Substitutions in a minibinder against a Bacteroidota KTSC domain-containing protein

The target is a KTSC domain-containing protein from Bacteroidota.

Target sequence: MKNKFIELSLGNHTISHGYDADNKEILEEIELPFSRKLVAVSRIKSVSEKYILLDYLDGRCVYWEYEESYKAVKKALKKK

Starting minibinder: SEDEKEEEEIIALLKSVRVKSDLIQRRLNEFIDSLKQALKEGDLERAVNTINDIEMLLPYIKSVDPAAAKKIEEVLKRAEEFLKRLIKRLEEQQ

Predicted complex (target, then binder):
């Protein structure tokens, strides 16, 4: 049975509001203290070295920064 | 049951918070209703997703109503602990 949830230390995040008239991504950066949070694995669209990407409201997305190493996160997701 | 009491208390605490923004209050109420329904159905993925949605709404709440944000943050910590216990029990049954 694969894990449906992962616990990550998440804090800072960036909301993408889409693109402006000059085709530049409209980003809103938010600083938050890191704390342990549950995330449903099914909601994670991608993982980079700095953040996980989640769908958000109204067609937006969120790049949520995590403190664990990229290797640790990738390994945890492969055991899903 | 103790789980039903904790669930009801978490929902009641969230519903008790008034935010000084009608738009944000409406969105928060939608998430609270979604969380209540997810917990009633035992849909833990939806419950976790909804908690994350409220967490992502929290900075906007803080910008207009810091006191409301603090109350919600406290309840979210309690809700997270509750969900961790439920998930752990589900995993032990496998």
């Amino acid at each position: 049975m694969k894990n449906k949830f992962i616990e990550l230390s998440l804090g800072n995040h960036t909301i993408s509001h889409g693109y402006d008239a000059d085709n530049k991504e409209i980003l809103e950066e938010i600083e938050l203290p890191f704390s342990r949070k549950l995330v449903a694995v099914s909601r994670i669209k991608s993982v980079s070295e700095k953040y996980i990407l989640l769908d958000y409201l109204d067609g937006r997305c969120v790049y949520w920064e995590y403190e664990e190493s990229y290797k640790a996160v990738k390994k945890a997701l492969k055991k899903k | 049951s103790e789980d039903e009491k904790e669930e009801e208390e978490i929902i009641a605490l969230l519903k008790s918070v008034r935010v000084k923004s009608d738009l944000i209050q409406r969105r928060l109420n939608e998430f609270i209703d979604s969380l209540k329904q997810a917990l009633k159905e035992g849909d833990l993925e939806r419950a976790v997703n909804t908690i994350n949605d409220i967490e992502m709404l929290l900075p906007y709440i803080k910008s207009v109503d810091p006191a409301a944000a603090k109350k919600i943050e406290e309840v979210l910590k309690r809700a997270e602990e509750f969900l961790k216990r439920l998930i752990k029990r589900l995993e032990e049954q496998q």

Every structure and binding effect described here was computed, not measured.

Candidate 1. N52T+E80H was a predicted upgrade to binding and became the parent sequence. In the binder's third helix, T52 gave up asparagine's hydrogen bond to the backbone of target L38, but kept touching W64 and reached R43. In the fourth helix, H80 still lay against target K37 and L38, and traded a hydrogen bond to the L38 backbone for bonds to E7 and the R36 backbone. Removing an acid near target E7 may have helped, though neither substitution was tested alone.

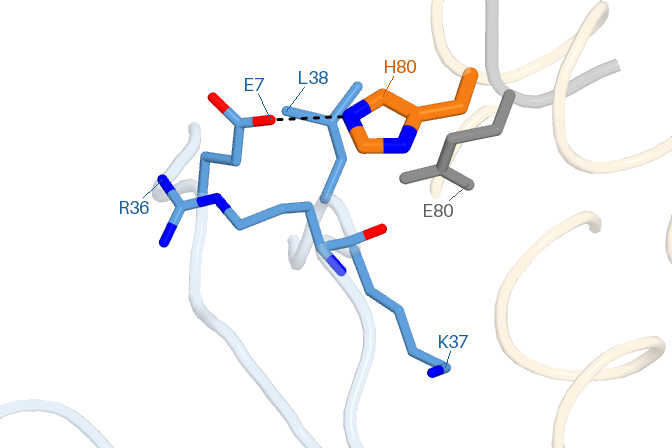
E80H beside target E7, R36, K37 and L38, with the old side chain gray, the new one orange and target residues blue. Only one of the repeated predictions is pictured each time, with dashes for its possible hydrogen bonds; a bond that most other predictions lack is treated as absent in the text.

Candidate 2. With T52Y+K84Y, the modelled grip on the target loosened drastically. In the parent, T52 sat against target R43 and W64, and K84, in the fourth helix, formed a salt bridge with target E7. The variant could not be placed reliably, so its contacts are unknown. A tyrosine may simply have been too large for the space threonine occupied.

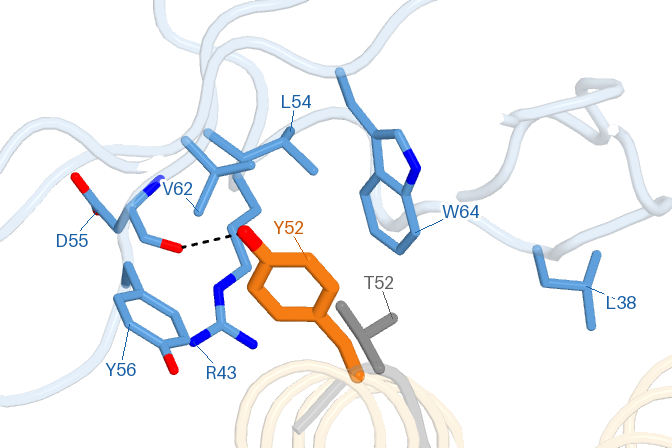
T52Y with target residues including L38, R43, Y56 and W64.

Candidate 3. For L57E+K84E, predicted binding stayed about where it was. Binder position 57, in the third helix, exchanged a nonpolar contact with target L57 for a hydrogen bond to target Y56. At 84, the salt bridge to target E7 became a close approach of two negative charges. Either that bridge mattered little or the new hydrogen bond compensated. The parent was kept.

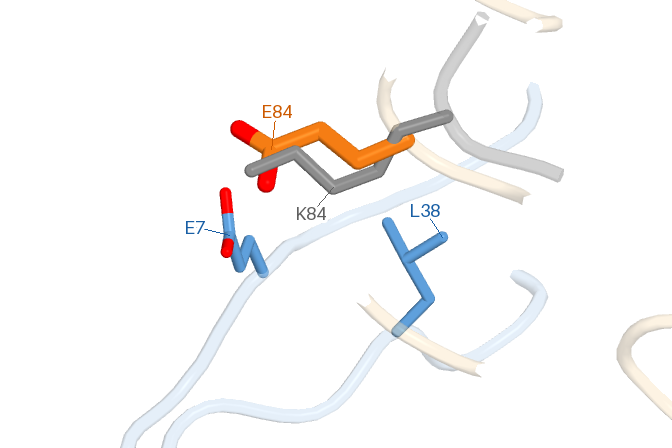
K84E beside target E7 and L38.

Candidate 4. R27W+K84Y came out worse than the parent in predicted binding. In the binder's second helix, R27 had paired with target D58, whereas tryptophan rested on target L57. Y84 still touched target E7 and L38 but had no charge to offer E7. Losing two salt bridges is a tempting explanation, yet candidate 3 lost both without evident harm, so the bulky rings may have been the problem.

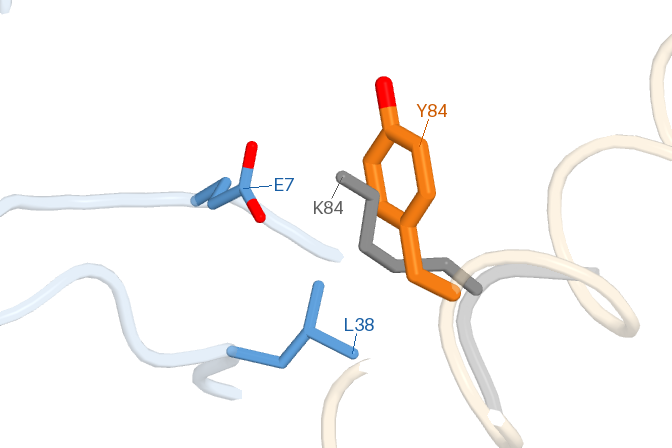
K84Y beside target E7 and L38.

Candidate 5. V48S+E91D left the computed hold on the target much as it was. V48, in the third helix, had nestled among target F5, L38, V39 and A40. Serine kept F5 and hydrogen-bonded to the L38 backbone, perhaps making up for the lost packing. Near the binder's C-terminus, E91 had grazed target N3, while D91 touched M1 and K2. Neither substitution was retained.

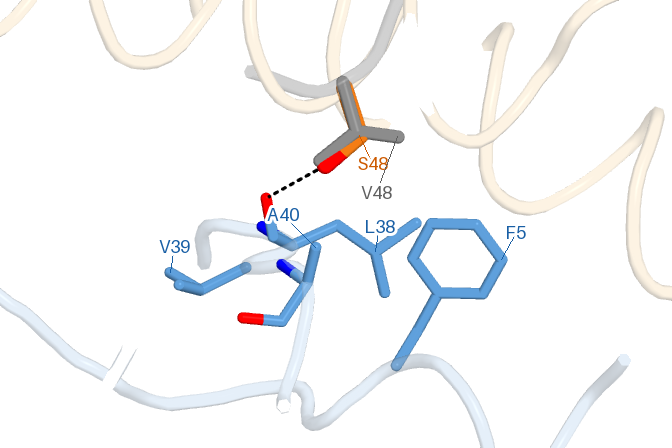
V48S with target F5, L38, V39 and A40.

Candidate 6. In the model, L44E+V48L appeared to make the binder worse at binding the target. Position 44, in the third helix, only brushed target F5 as either residue. L48 kept target F5, L38 and V39 but lost A40, and binder H80 lost its hydrogen bonds to target E7 and the R36 backbone. The longer leucine may have nudged the helices, or the acid may have suited F5 poorly. The contacts did not settle it.

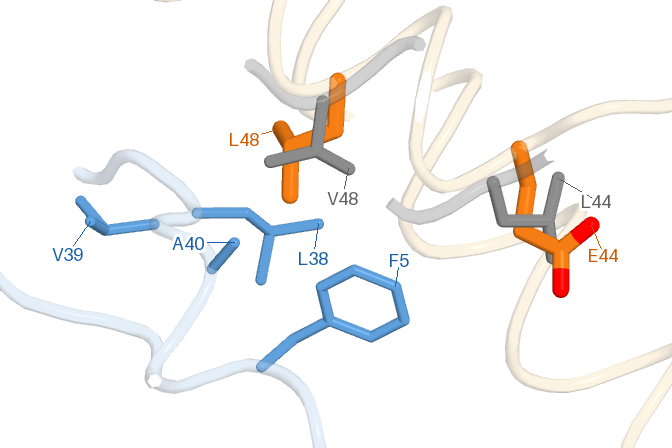
V48L and L44E with target F5, L38, V39 and A40.

Candidate 7. M56D+Y60H amounted to a large predicted downgrade. M56, in the third helix, had spread across target R43, L54, Y56, L57 and W64, while aspartate reached only Y56. A turn further along, binder Y60 had lightly touched target I15, E28, I30 and Y56; histidine hydrogen-bonded to E28 and lay against I30. A short, charged side chain on a largely hydrophobic patch was the likelier culprit, though Y60H could have contributed.

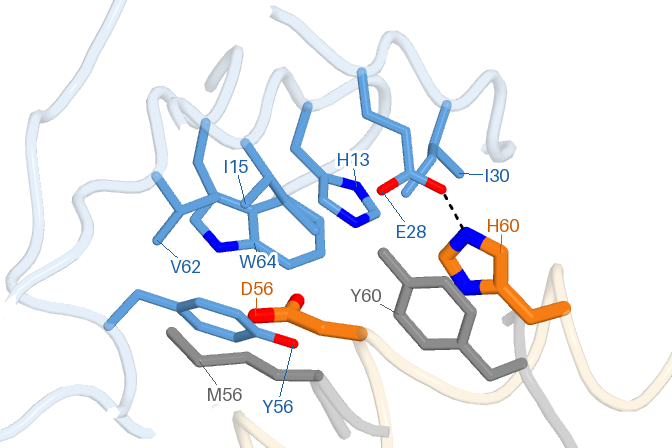
M56D and Y60H with target residues including E28, I30, Y56 and W64.

Candidate 8. With E45R+L57M, the predicted grip neither tightened nor loosened appreciably. Early in the third helix, R45 did what glutamate had done, leaning on target F5 and hydrogen-bonding to S42, which suggested that charge was unimportant there. Binder M57 lost leucine's contact with target L57 and found no lasting replacement. The parent stayed.

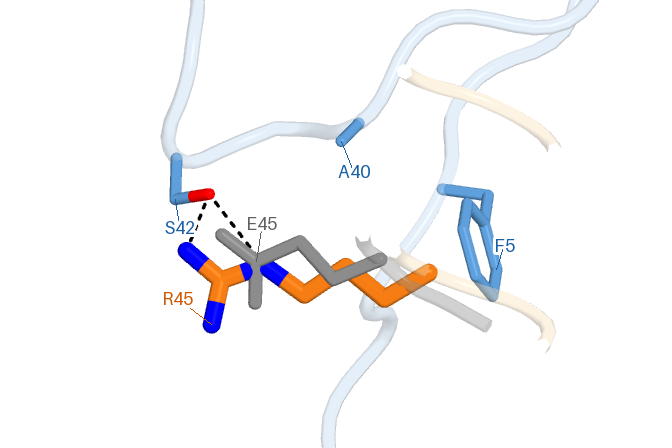
E45R with target F5, A40 and S42.

Candidate 9. For M56R+K84R, predicted binding went down. R56 hydrogen-bonded to the backbone of target D55 and Y56, but gave up methionine's packing on L54, L57 and W64 and brought a positive charge close to target R43. R84 preserved the salt bridge to target E7, though it lost L38. Since that was the more conservative substitution, suspicion again fell on a charge at binder position 56.

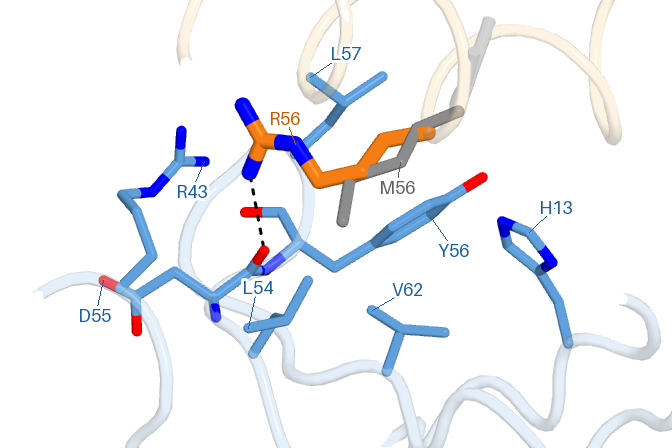
M56R with target residues including R43, L54, D55 and Y56.

Candidate 10. L44F+H80F was roughly equivalent to the parent in the prediction and was not adopted. F44 skimmed target F5, as leucine had. F80 covered the same target E7, R36, K37 and L38 as histidine, without its hydrogen bonds. An uncharged ring lying on this surface therefore seemed enough, although new binder contacts from E55 to target K37 and Y60 to target E28 may have masked a loss.

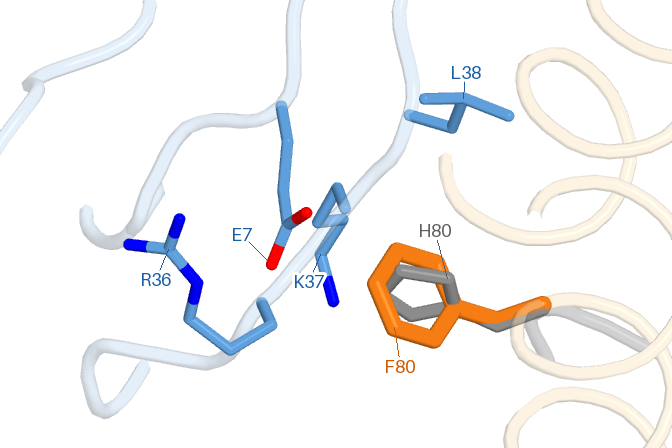
H80F beside target E7, R36, K37 and L38.

Candidate 11. V48K+Y60H left the modelled hold far looser than the parent's, with no trustworthy bound arrangement to inspect. Lysine would have put a long, charged side chain where valine fitted among target F5, L38, V39 and A40, which was plausibly costly. However, Y60H had now appeared in two large drops, so shrinking the binder's ring near target E28 and I30 could not be cleared.

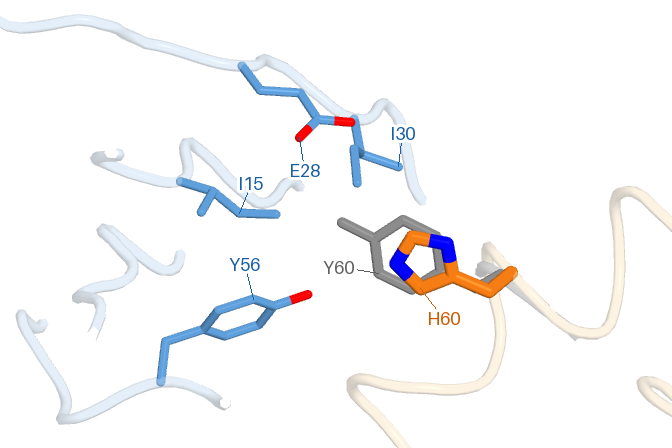
Y60H, with the variant laid onto the earlier design's pose, near target I15, E28, I30 and Y56.

Candidate 12. E55W+M56L appeared to make the binder better at binding in the model, and this became the new parent sequence. In the third helix, W55 kept glutamate's contact with target K37 and added W64. L56 held on to target Y56 and W64, exchanging R43, L54 and L57 for H13 and V62. Binder T52 also gained a hydrogen bond to the target L38 backbone, and binder Y60 gained one to E28. Together, the two hydrophobic side chains probably covered the area around target W64 more snugly.

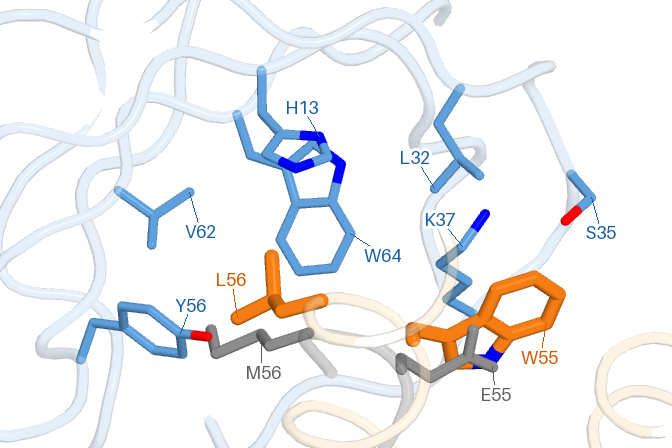
M56L and E55W with target residues including H13, K37, Y56, V62 and W64.

Candidate 13. L56E+I87K was a steep predicted downgrade from the new parent. E56 gained a salt bridge to target R43 and a hydrogen bond to the target L57 backbone, but abandoned H13, V62 and W64. In the fourth helix, K87 still touched target F5, as isoleucine had, and hydrogen-bonded to its backbone. The added polar contacts apparently could not pay for putting charges on hydrophobic surface.

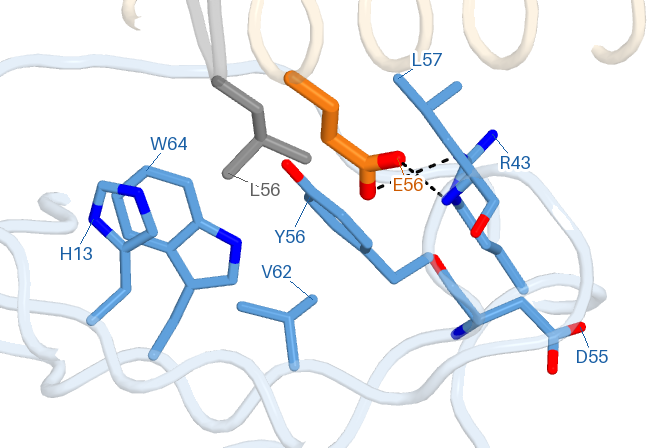
L56E with target residues including H13, R43, Y56, V62 and W64.

Candidate 14. With R27G+E45L, the computed grip hardly changed. Binder R27 had already lost its salt bridge in this parent and only grazed target L57, so glycine removed little. L45 stayed against target F5 without the hydrogen bond to S42. Both positions looked peripheral, and the parent was retained.

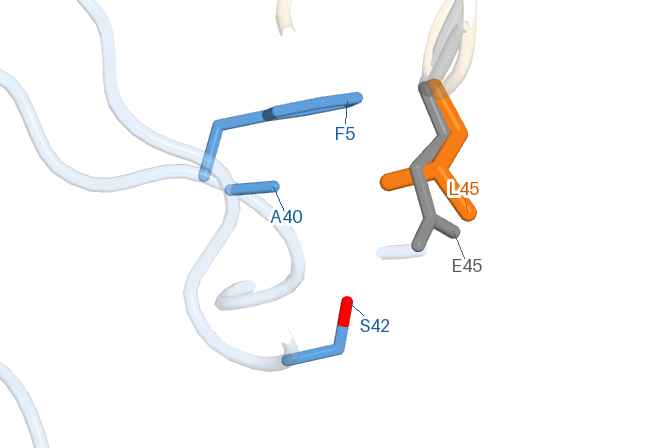
E45L with target F5, A40 and S42.

Candidate 15. For E45L+V48I, predicted binding again stayed put. L45 kept target F5 and dropped S42, while I48 touched the same target F5, L38 and V39 as valine. Isoleucine branches at the beta carbon like valine, which may be why it was tolerated, but its extra carbon brought no evident gain.

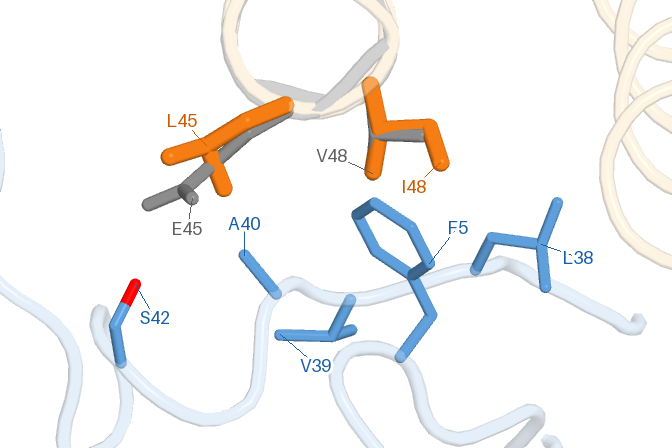
V48I and E45L with target F5, L38, V39, A40 and S42.

Candidate 16. E45L+T52V was about level with the parent in modelled binding. L45 behaved as before. V52, nearly the same shape as threonine, stayed on target W64 but lost the hydrogen bond to the L38 backbone. Compact shape seemed to matter more than the hydroxyl here.

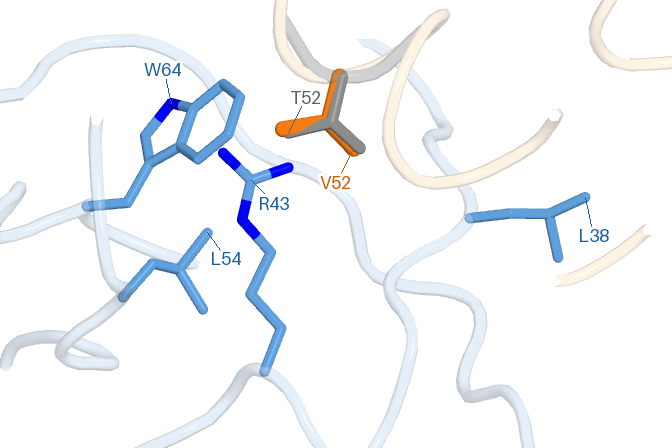
T52V with target L38, R43, L54 and W64.

The best design overall was candidate 12, carrying N52T+E55W+M56L+E80H. It had a confidently modelled interface and was predicted to bind far better than the starting minibinder.

Final sequence: SEDEKEEEEIIALLKSVRVKSDLIQRRLNEFIDSLKQALKEGDLERAVNTITDIWLLLPYIKSVDPAAAKKIEEVLKRAHEFLKRLIKRLEEQQ

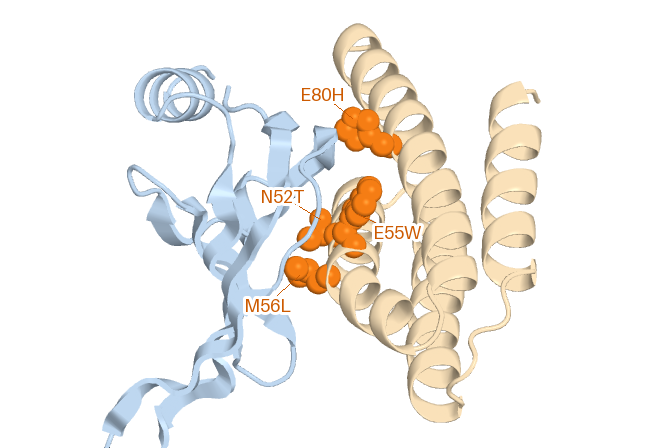
The final complex, with the target pale blue, the binder pale orange and side chains that differ from the start as orange spheres.

The predictions favored an interface carried by the binder's third helix, with support from the fourth. Its center was hydrophobic: leucine at 56 against target H13, Y56, V62 and W64, tryptophan at 55 against target K37 and W64, and a compact threonine or valine at 52. Binder position 48 suited valine or isoleucine against target F5, L38 and V39, and tolerated serine. An uncharged ring at 80 fitted along target R36 to L38. Binder Y60, by target E28 and I30, and binder I87, on target F5, were best left alone, while position 45 accepted varied chemistry.

The predictions argued most consistently against any charge at binder position 56, even one that made a salt bridge. They also disfavored candidates with tyrosine at 52 or 84, lysine or leucine at 48, histidine at 60 or lysine at 87. Because substitutions always came in pairs, each of these preferences remains an inference.